# Fitting a nanobody to the flagellar protein FliT

The nanobody covers a mostly helical surface of Paenibacillus FliT, where leucines lie among polar and charged side chains. Its CDR3 loop reaches across this patch, while its framework meets the target's N-terminal end.

Target: MTDTEKLRHLVNKYSLLSNHTIANISELDEEQLLNYSEQRESIVNEIGSYTLLLTDDMKAEIKQLLIGEGVIVERMLEIKNEAAEWLEKRGNIRSQQNAYQHSYSADSVFIDYRK

Starting binder: EVQLVESGGGLVQPGGSLRLSCTTSTSTFSNYMMGWYRQAPGKQRELVASIQNPGNIYYADSMKGRFTISRDNARNTVFLEMNNLTTEDTAVYYCNAAVVDGSGTIREYWGQGTQVTVSS

Computed backbone of the complex, before any changes:
Amino acid sequence: MTDTEKLRHLVNKYSLLSNHTIANISELDEEQLLNYSEQRESIVNEIGSYTLLLTDDMKAEIKQLLIGEGVIVERMLEIKNEAAEWLEKRGNIRSQQNAYQHSYSADSVFIDYRK
Amino acid sequence: EVQLVESGGGLVQPGGSLRLSCTTSTSTFSNYMMGWYRQAPGKQRELVASIQNPGNIYYADSMKGRFTISRDNARNTVFLEMNNLTTEDTAVYYCNAAVVDGSGTIREYWGQGTQVTVSS
């Protein structure tokens, strides 16, 4: 495949992964969400190798996928907060957990790649 | 393992039409993103079209207006209607299927291909 076709294939895989995860968000466990995150990171990193080939249509598709990830990020934060509440029974951890949630940001998931 | 069986290839005159079909062996076909790729002798495999659902269809620029992808989820089948064919469309056409499995992993499957020959 040409680089443009490889890029299209990556955008399609990103869409497939995101749409599946959103559609099944209430049924996925922590391990499945971690697996989503690893694959998503790999796909987005590879897309970053081809940023000069991104068309306006592809950019719009990626933008919609990034907006849709809000559902996934919310679910990951819920799991993290549940874990933090469990740890609170063992000590005073809740205030530190709120600080750590800001370092876990969905708005930093798209990589701006320049050569 | 998911098996993909392409059919509908053959010899056709320039300006002619063909309809390719790809049938899958899965009971969860509606979850799949389906695609058609082609490979001409001595060239790289190229994406022709893909479909996830009626609102999410892609065509390569050179195929727009001539080729139509569609799917019939009840029959586990994806179609490629090819119109106004030229000798440059001569290639092996491959069906591709992608899905997220029960572990959350993307899986891809390829058919064996069907030959399309456009010749006078």

Structures and effects on binding all come from computation, not experiment. Numbering runs sequentially along each chain, without an antibody scheme. Every swap is in the binder, and each variant builds on the running best, initially the starting design.

## Y58R and I106V

Problem: Y58 in CDR2 rests against target R8, and I106 in CDR3 against target K13 and L17. Do Y58R and I106V impair binding?

Solution: Yes, predicted binding is impaired, and neither is kept. R58 trades R8 for a salt bridge with target E61, V106 keeps isoleucine's partners, and framework contacts rearrange. Neither swap can be blamed alone.

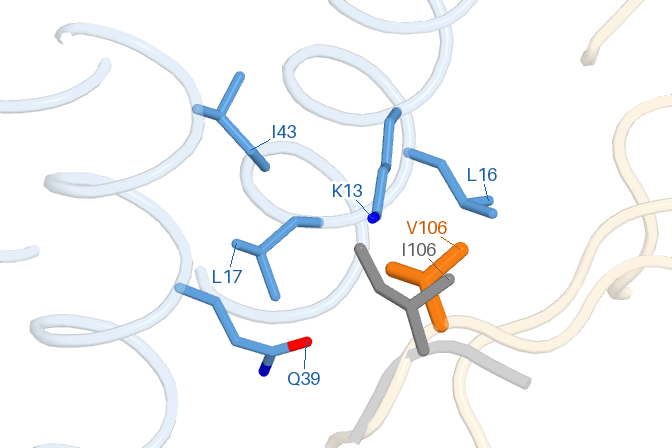
I106V, old side chain gray and new orange, with target K13, L16, L17 and Q39 in blue. In every panel, a dashed line is a polar contact in that particular model; the discussion ignores those that don't recur across predictions.

## G102S and G104K

Problem: These CDR3 glycines hydrogen-bond through their backbones to target Q32 and Q39, respectively. How would you summarise the consequence of G102S with G104K?

Solution: Greatly reduced predicted binding. K104 reaches target L28 and Q32, but S102 loses the Q32 bond, and the framework loosens at target M1 and T2. Both swaps are dropped.

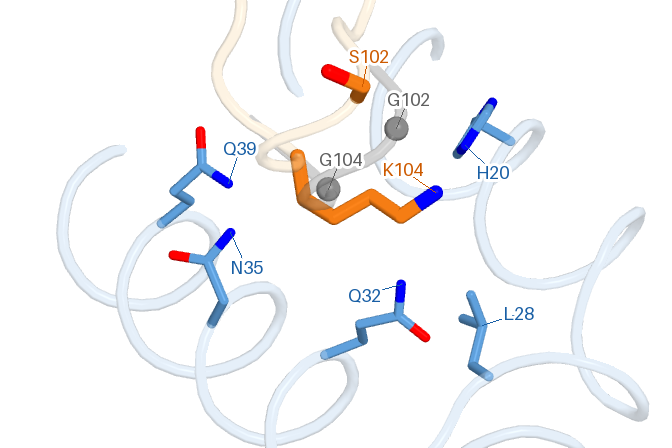
G102S and G104K near target H20, L28, Q32 and Q39.

## M33L

Problem: M33 in CDR1 lies against target N12 and L16. Plainly, does M33L help or harm?

Solution: Neither, really, in the prediction, so methionine stays. Leucine meets the same residues and seems an adequate hydrophobic substitute.

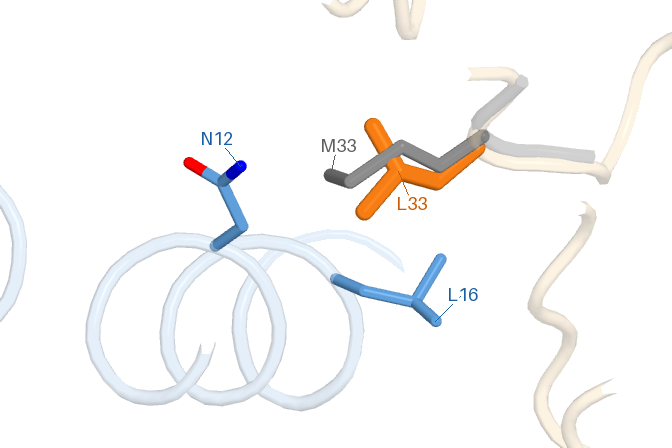
M33L beside target N12 and L16.

## Y58I and I106V

Problem: Y58 contacts target R8, and I106 target K13 and L17. Could you assess whether Y58I with I106V makes a better or worse binder?

Solution: A worse binder, as modelled, and it is discarded. I58 still meets R8, but V106 loses K13, and binder Q52 loses its bond to target N19. The smaller side chains may cover the surface less well.

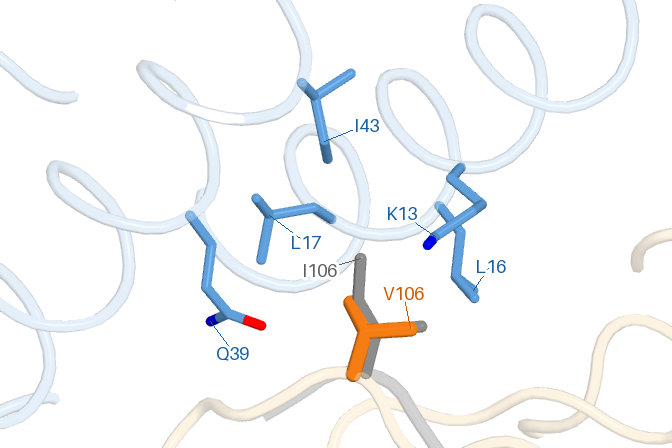
I106V among target K13, L16, L17 and Q39.

## G104V

Problem: G104 offers only a backbone hydrogen bond to target Q39. Does G104V impair binding?

Solution: No, it improves predicted binding and joins the running best. Valine keeps the bond and nestles among target H20, L28, Q32 and Y36, probably filling a partly hydrophobic hollow that glycine leaves empty.

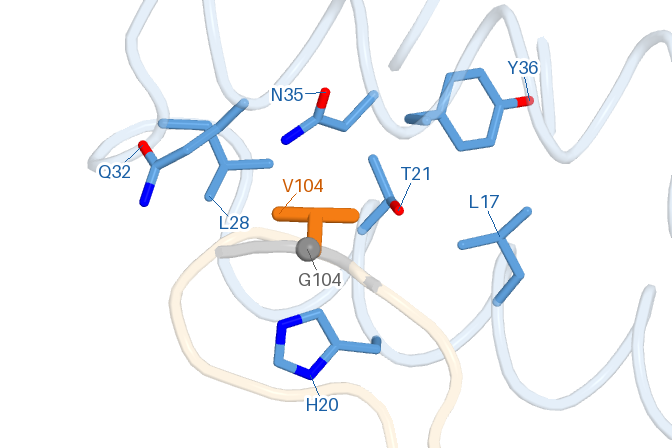
G104V with target H20, L28, Q32 and Y36.

## V104G and E108P

Problem: V104 occupies that hollow, and E108 in CDR3 hydrogen-bonds to target H9. What is the consequence of V104G with E108P?

Solution: Greatly reduced binding is predicted, so neither stays. Valine's side-chain contacts vanish, P108 finds no lasting partner, and the binder shifts. Reverting to glycine presumably costs something, and proline may also constrain the loop.

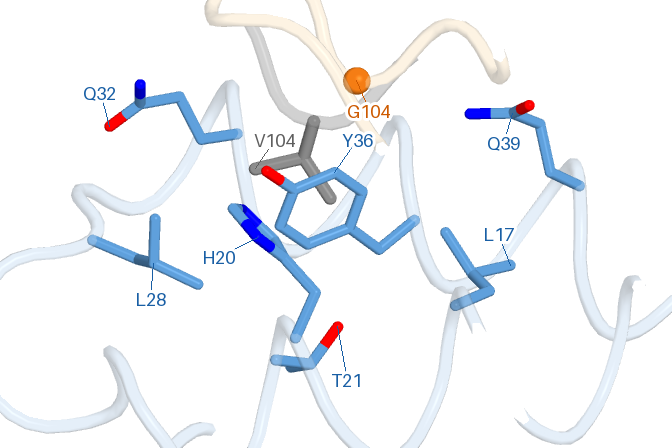
V104G with target H20, L28, Q32 and Y36.

## V100H and V104M

Problem: V100 in CDR3 sits against target L16, L17 and H20, and V104 against target H20, L28, Q32 and Y36. Do V100H and V104M help or harm?

Solution: They harm predicted binding severely, and both valines stay. The binder cannot be placed reliably, so its contacts are unknown. Crowding by the larger side chains is one possibility.

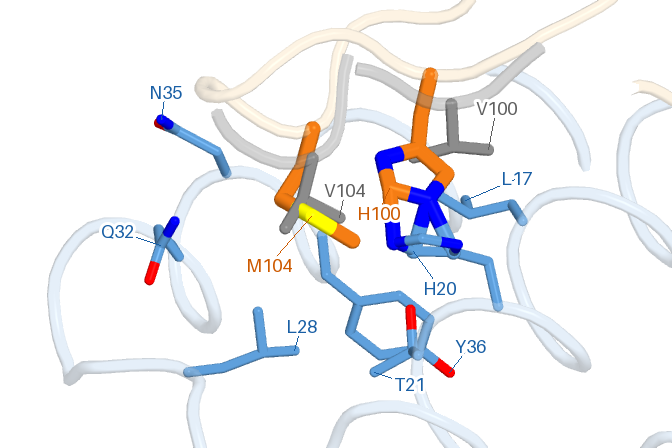
V100H and V104M near target L17, H20, L28 and Y36.

## Y58N and I106K

Problem: Y58 leans on target R8, and I106 on target K13 and L17. Would you expect a better or worse binder from Y58N with I106K?

Solution: A far worse one is predicted, with no dependable placement, and it is set aside. Lysine near target K13 could be repelled, though the lost aromatic ring may matter too.

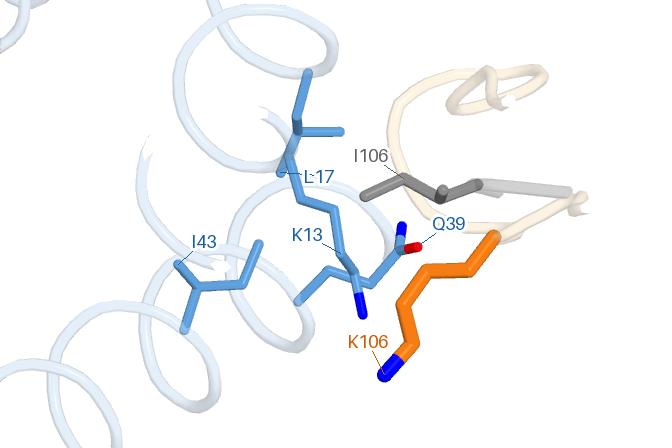
I106K overlaid on the earlier pose, with target K13, L17, Q39 and I43.

## N56S and G102K

Problem: N56 in CDR2 grazes target S15 and N19, while G102's backbone bonds to target Q32. Do N56S and G102K impair binding?

Solution: No; predicted binding is left intact, and the running best is unchanged. S56 makes no stable contact. K102 preserves the Q32 bond, which evidently does not require glycine.

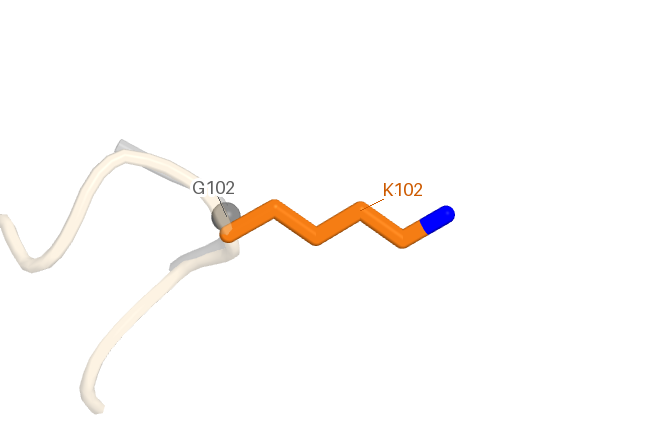
G102K, with no target residue near enough to draw.

## S50A and E108Q

Problem: S50 in CDR2 hydrogen-bonds to target N12, and E108 to target H9. How would you sum up S50A with E108Q?

Solution: Sharply reduced predicted binding, so both are dropped. No trustworthy arrangement emerges to explain it. Removing a hydroxyl and a negative charge may weaken polar anchoring.

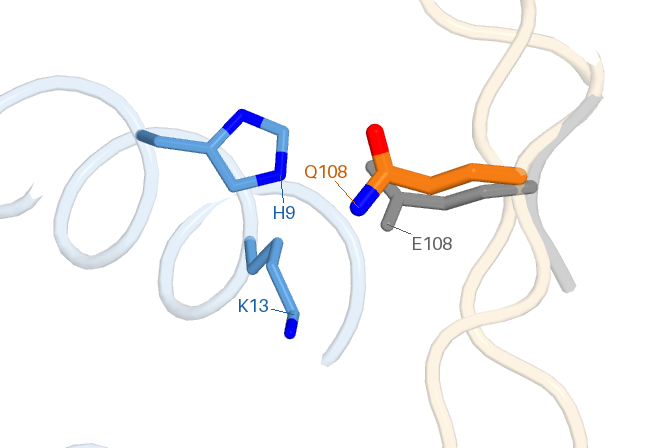
E108Q overlaid on the earlier pose, with target H9 and K13.

## M33V and V104G

Problem: M33 touches target N12 and L16, and V104 fills the hollow by target L28 and Y36. Does M33V with V104G help or harm?

Solution: It harms computed binding and is not kept. V33 loses N12, and G104 retains only its backbone bond. Undoing the earlier valine gain may be explanation enough.

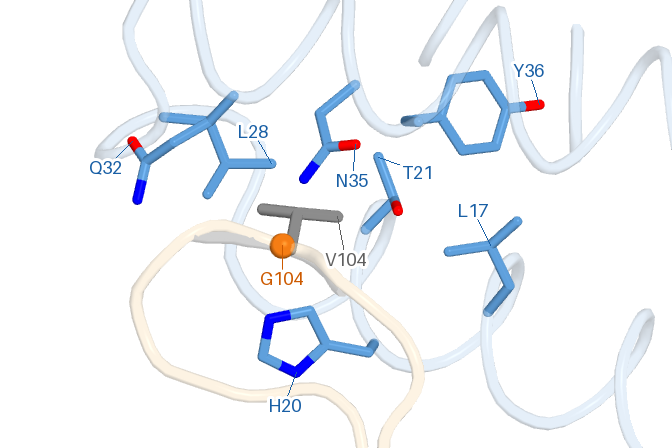
V104G near target H20, L28, Q32 and Y36.

## S103D and E108Q

Problem: In CDR3, S103's backbone bonds to target N35, and E108 bonds to target H9. Could you judge whether S103D with E108Q is better or worse?

Solution: A worse binder, by prediction, and neither swap stays. D103 keeps its bond, but Q108 only brushes H9, and binder I106 loses its backbone bond to target Q39. Both variants containing E108Q suffer, suggesting without proving that the charge matters.

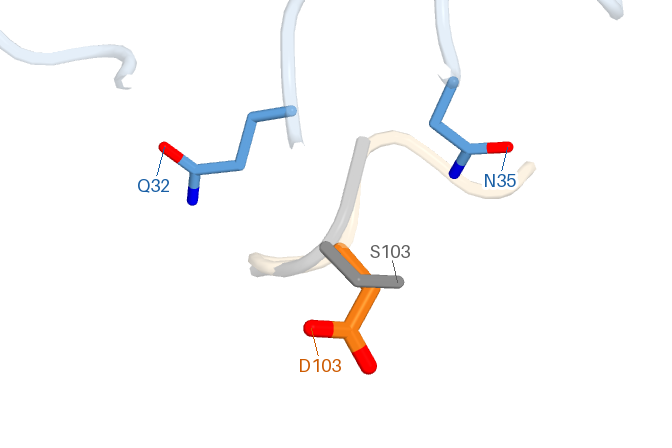
S103D beside target Q32 and N35.

## N31Y and V104Y

Problem: N31 in CDR1 skims target L16, while V104 meets target H20, L28, Q32 and Y36. Do N31Y and V104Y impair binding?

Solution: Yes, modelled binding is impaired, and both are discarded. Y31 remains peripheral. Y104 adds target T21 and N35, but binder positions 104 and 106 lose their backbone bonds to target Q39. The ring may prop the loop out of position.

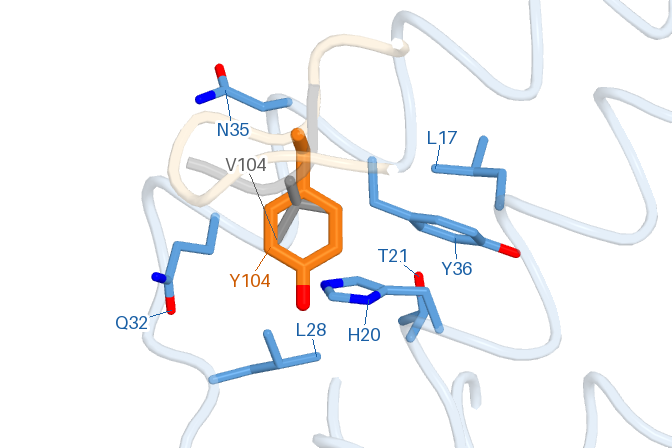
V104Y among target H20, T21, L28, N35 and Y36.

## M33I and I106Y

Problem: M33 contacts target N12 and L16, and I106 target K13 and L17. What, in brief, follows from M33I with I106Y?

Solution: Essentially unaltered predicted binding, so the running best stands. I33 keeps methionine's partners. Y106 holds target K13 and Q39 and exchanges L17 for L16, suggesting room for a large side chain with nonpolar surface.

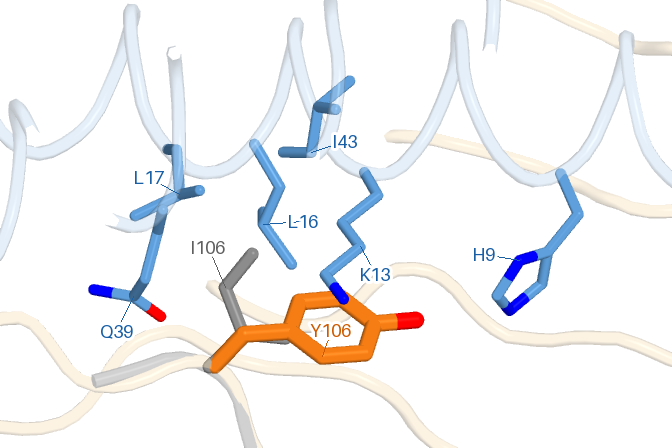
I106Y with target K13, L16, L17 and Q39.

## I106S

Problem: I106 combines contact with target K13 and L17 with a backbone bond to target Q39. Does I106S help or harm?

Solution: It harms predicted binding, and isoleucine stays. Serine adds a hydrogen bond to Q39 but gives up K13 and L17, while binder E108 loses its bond to target H9. The new bond apparently cannot repay these losses.

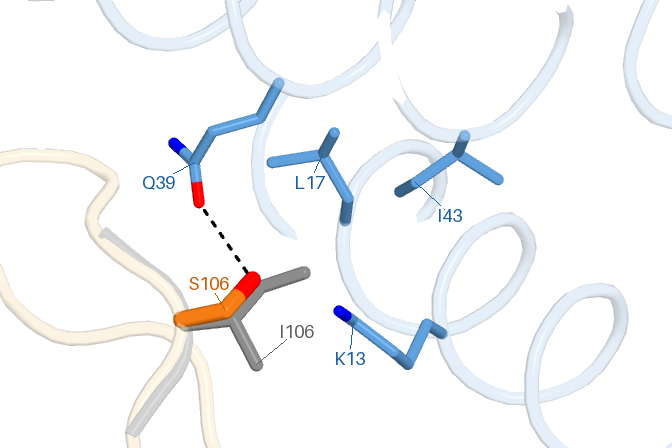
I106S near target K13, L17, Q39 and I43.

## N56R and N96T

Problem: N56 lightly touches target S15 and N19, and N96 in CDR3 has no regular target partner. Do N56R and N96T make a better or worse binder?

Solution: A better binder, as computed, and both enter the running best. R56 hydrogen-bonds to S15, plausibly thanks to its longer reach. T96 makes no lasting contact, but an indirect contribution cannot be excluded.

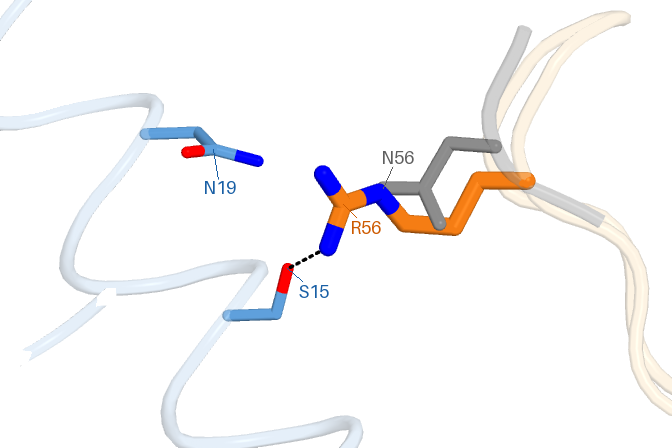
N56R beside target S15 and N19.

## P54S and T105L

Problem: P54 in CDR2 has no settled target contact, and T105 in CDR3 grazes target N35 and Q39. Do P54S and T105L impair binding?

Solution: No, they improve predicted binding, and both are carried forward. L105 settles against N35, binder R56 now reaches target E61, and S54 remains unengaged. Leucine's larger surface may help, as might freeing CDR2 from proline.

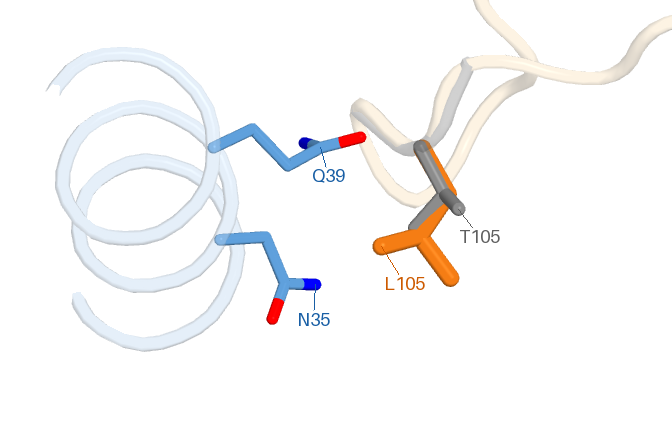
T105L beside target N35 and Q39.

## I106N

Problem: I106 still lies against target K13 and L17. How would you summarise the effect of I106N?

Solution: Greatly reduced predicted binding, so isoleucine remains. Asparagine gains a bond to target Q39 but loses L17. Binder E108's salt bridge to target K13 and binder S50's bond to target N12 also disappear. A polar amide seems poorly suited to covering leucine.

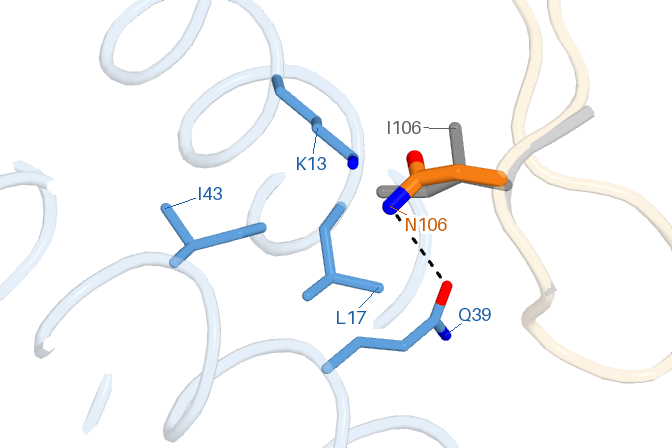
I106N with target K13, L17, Q39 and I43.

## What FliT wants from a binder

The overall best design carries P54S, N56R, N96T, G104V and T105L, and is predicted to bind far better than the start.

Final binder: EVQLVESGGGLVQPGGSLRLSCTTSTSTFSNYMMGWYRQAPGKQRELVASIQNSGRIYYADSMKGRFTISRDNARNTVFLEMNNLTTEDTAVYYCTAAVVDGSVLIREYWGQGTQVTVSS

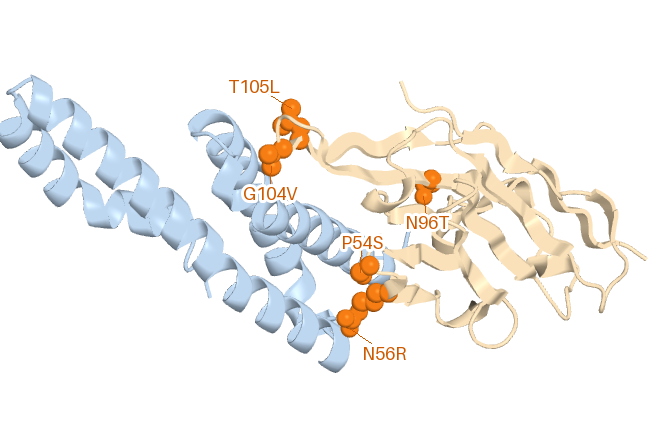
The final complex, target pale blue and binder pale orange, with side chains changed from the start as orange spheres.

The predictions favor a hydrophobic CDR3 held by backbone hydrogen bonds to target Q32, N35 and Q39. The clearest evidence supports compact valine at binder position 104, by target L28 and Y36, and substantial nonpolar surface at 106, by target K13 and L17. Binder V100 and L105 extend this contact, though neither is tested alone.

Around that core, paired swaps suggest keeping binder S50's hydroxyl for target N12, E108's acid for target H9 and K13, Y58's ring for target R8, and R56's positive charge for its final salt bridge with target E61. Binder position 33 accepts leucine, and 102 can tolerate lysine.

The predictions discourage emptying position 104 or placing small polar residues at 106, even when they add a hydrogen bond. Side chains larger than valine at 104 also fare poorly, though always alongside another swap.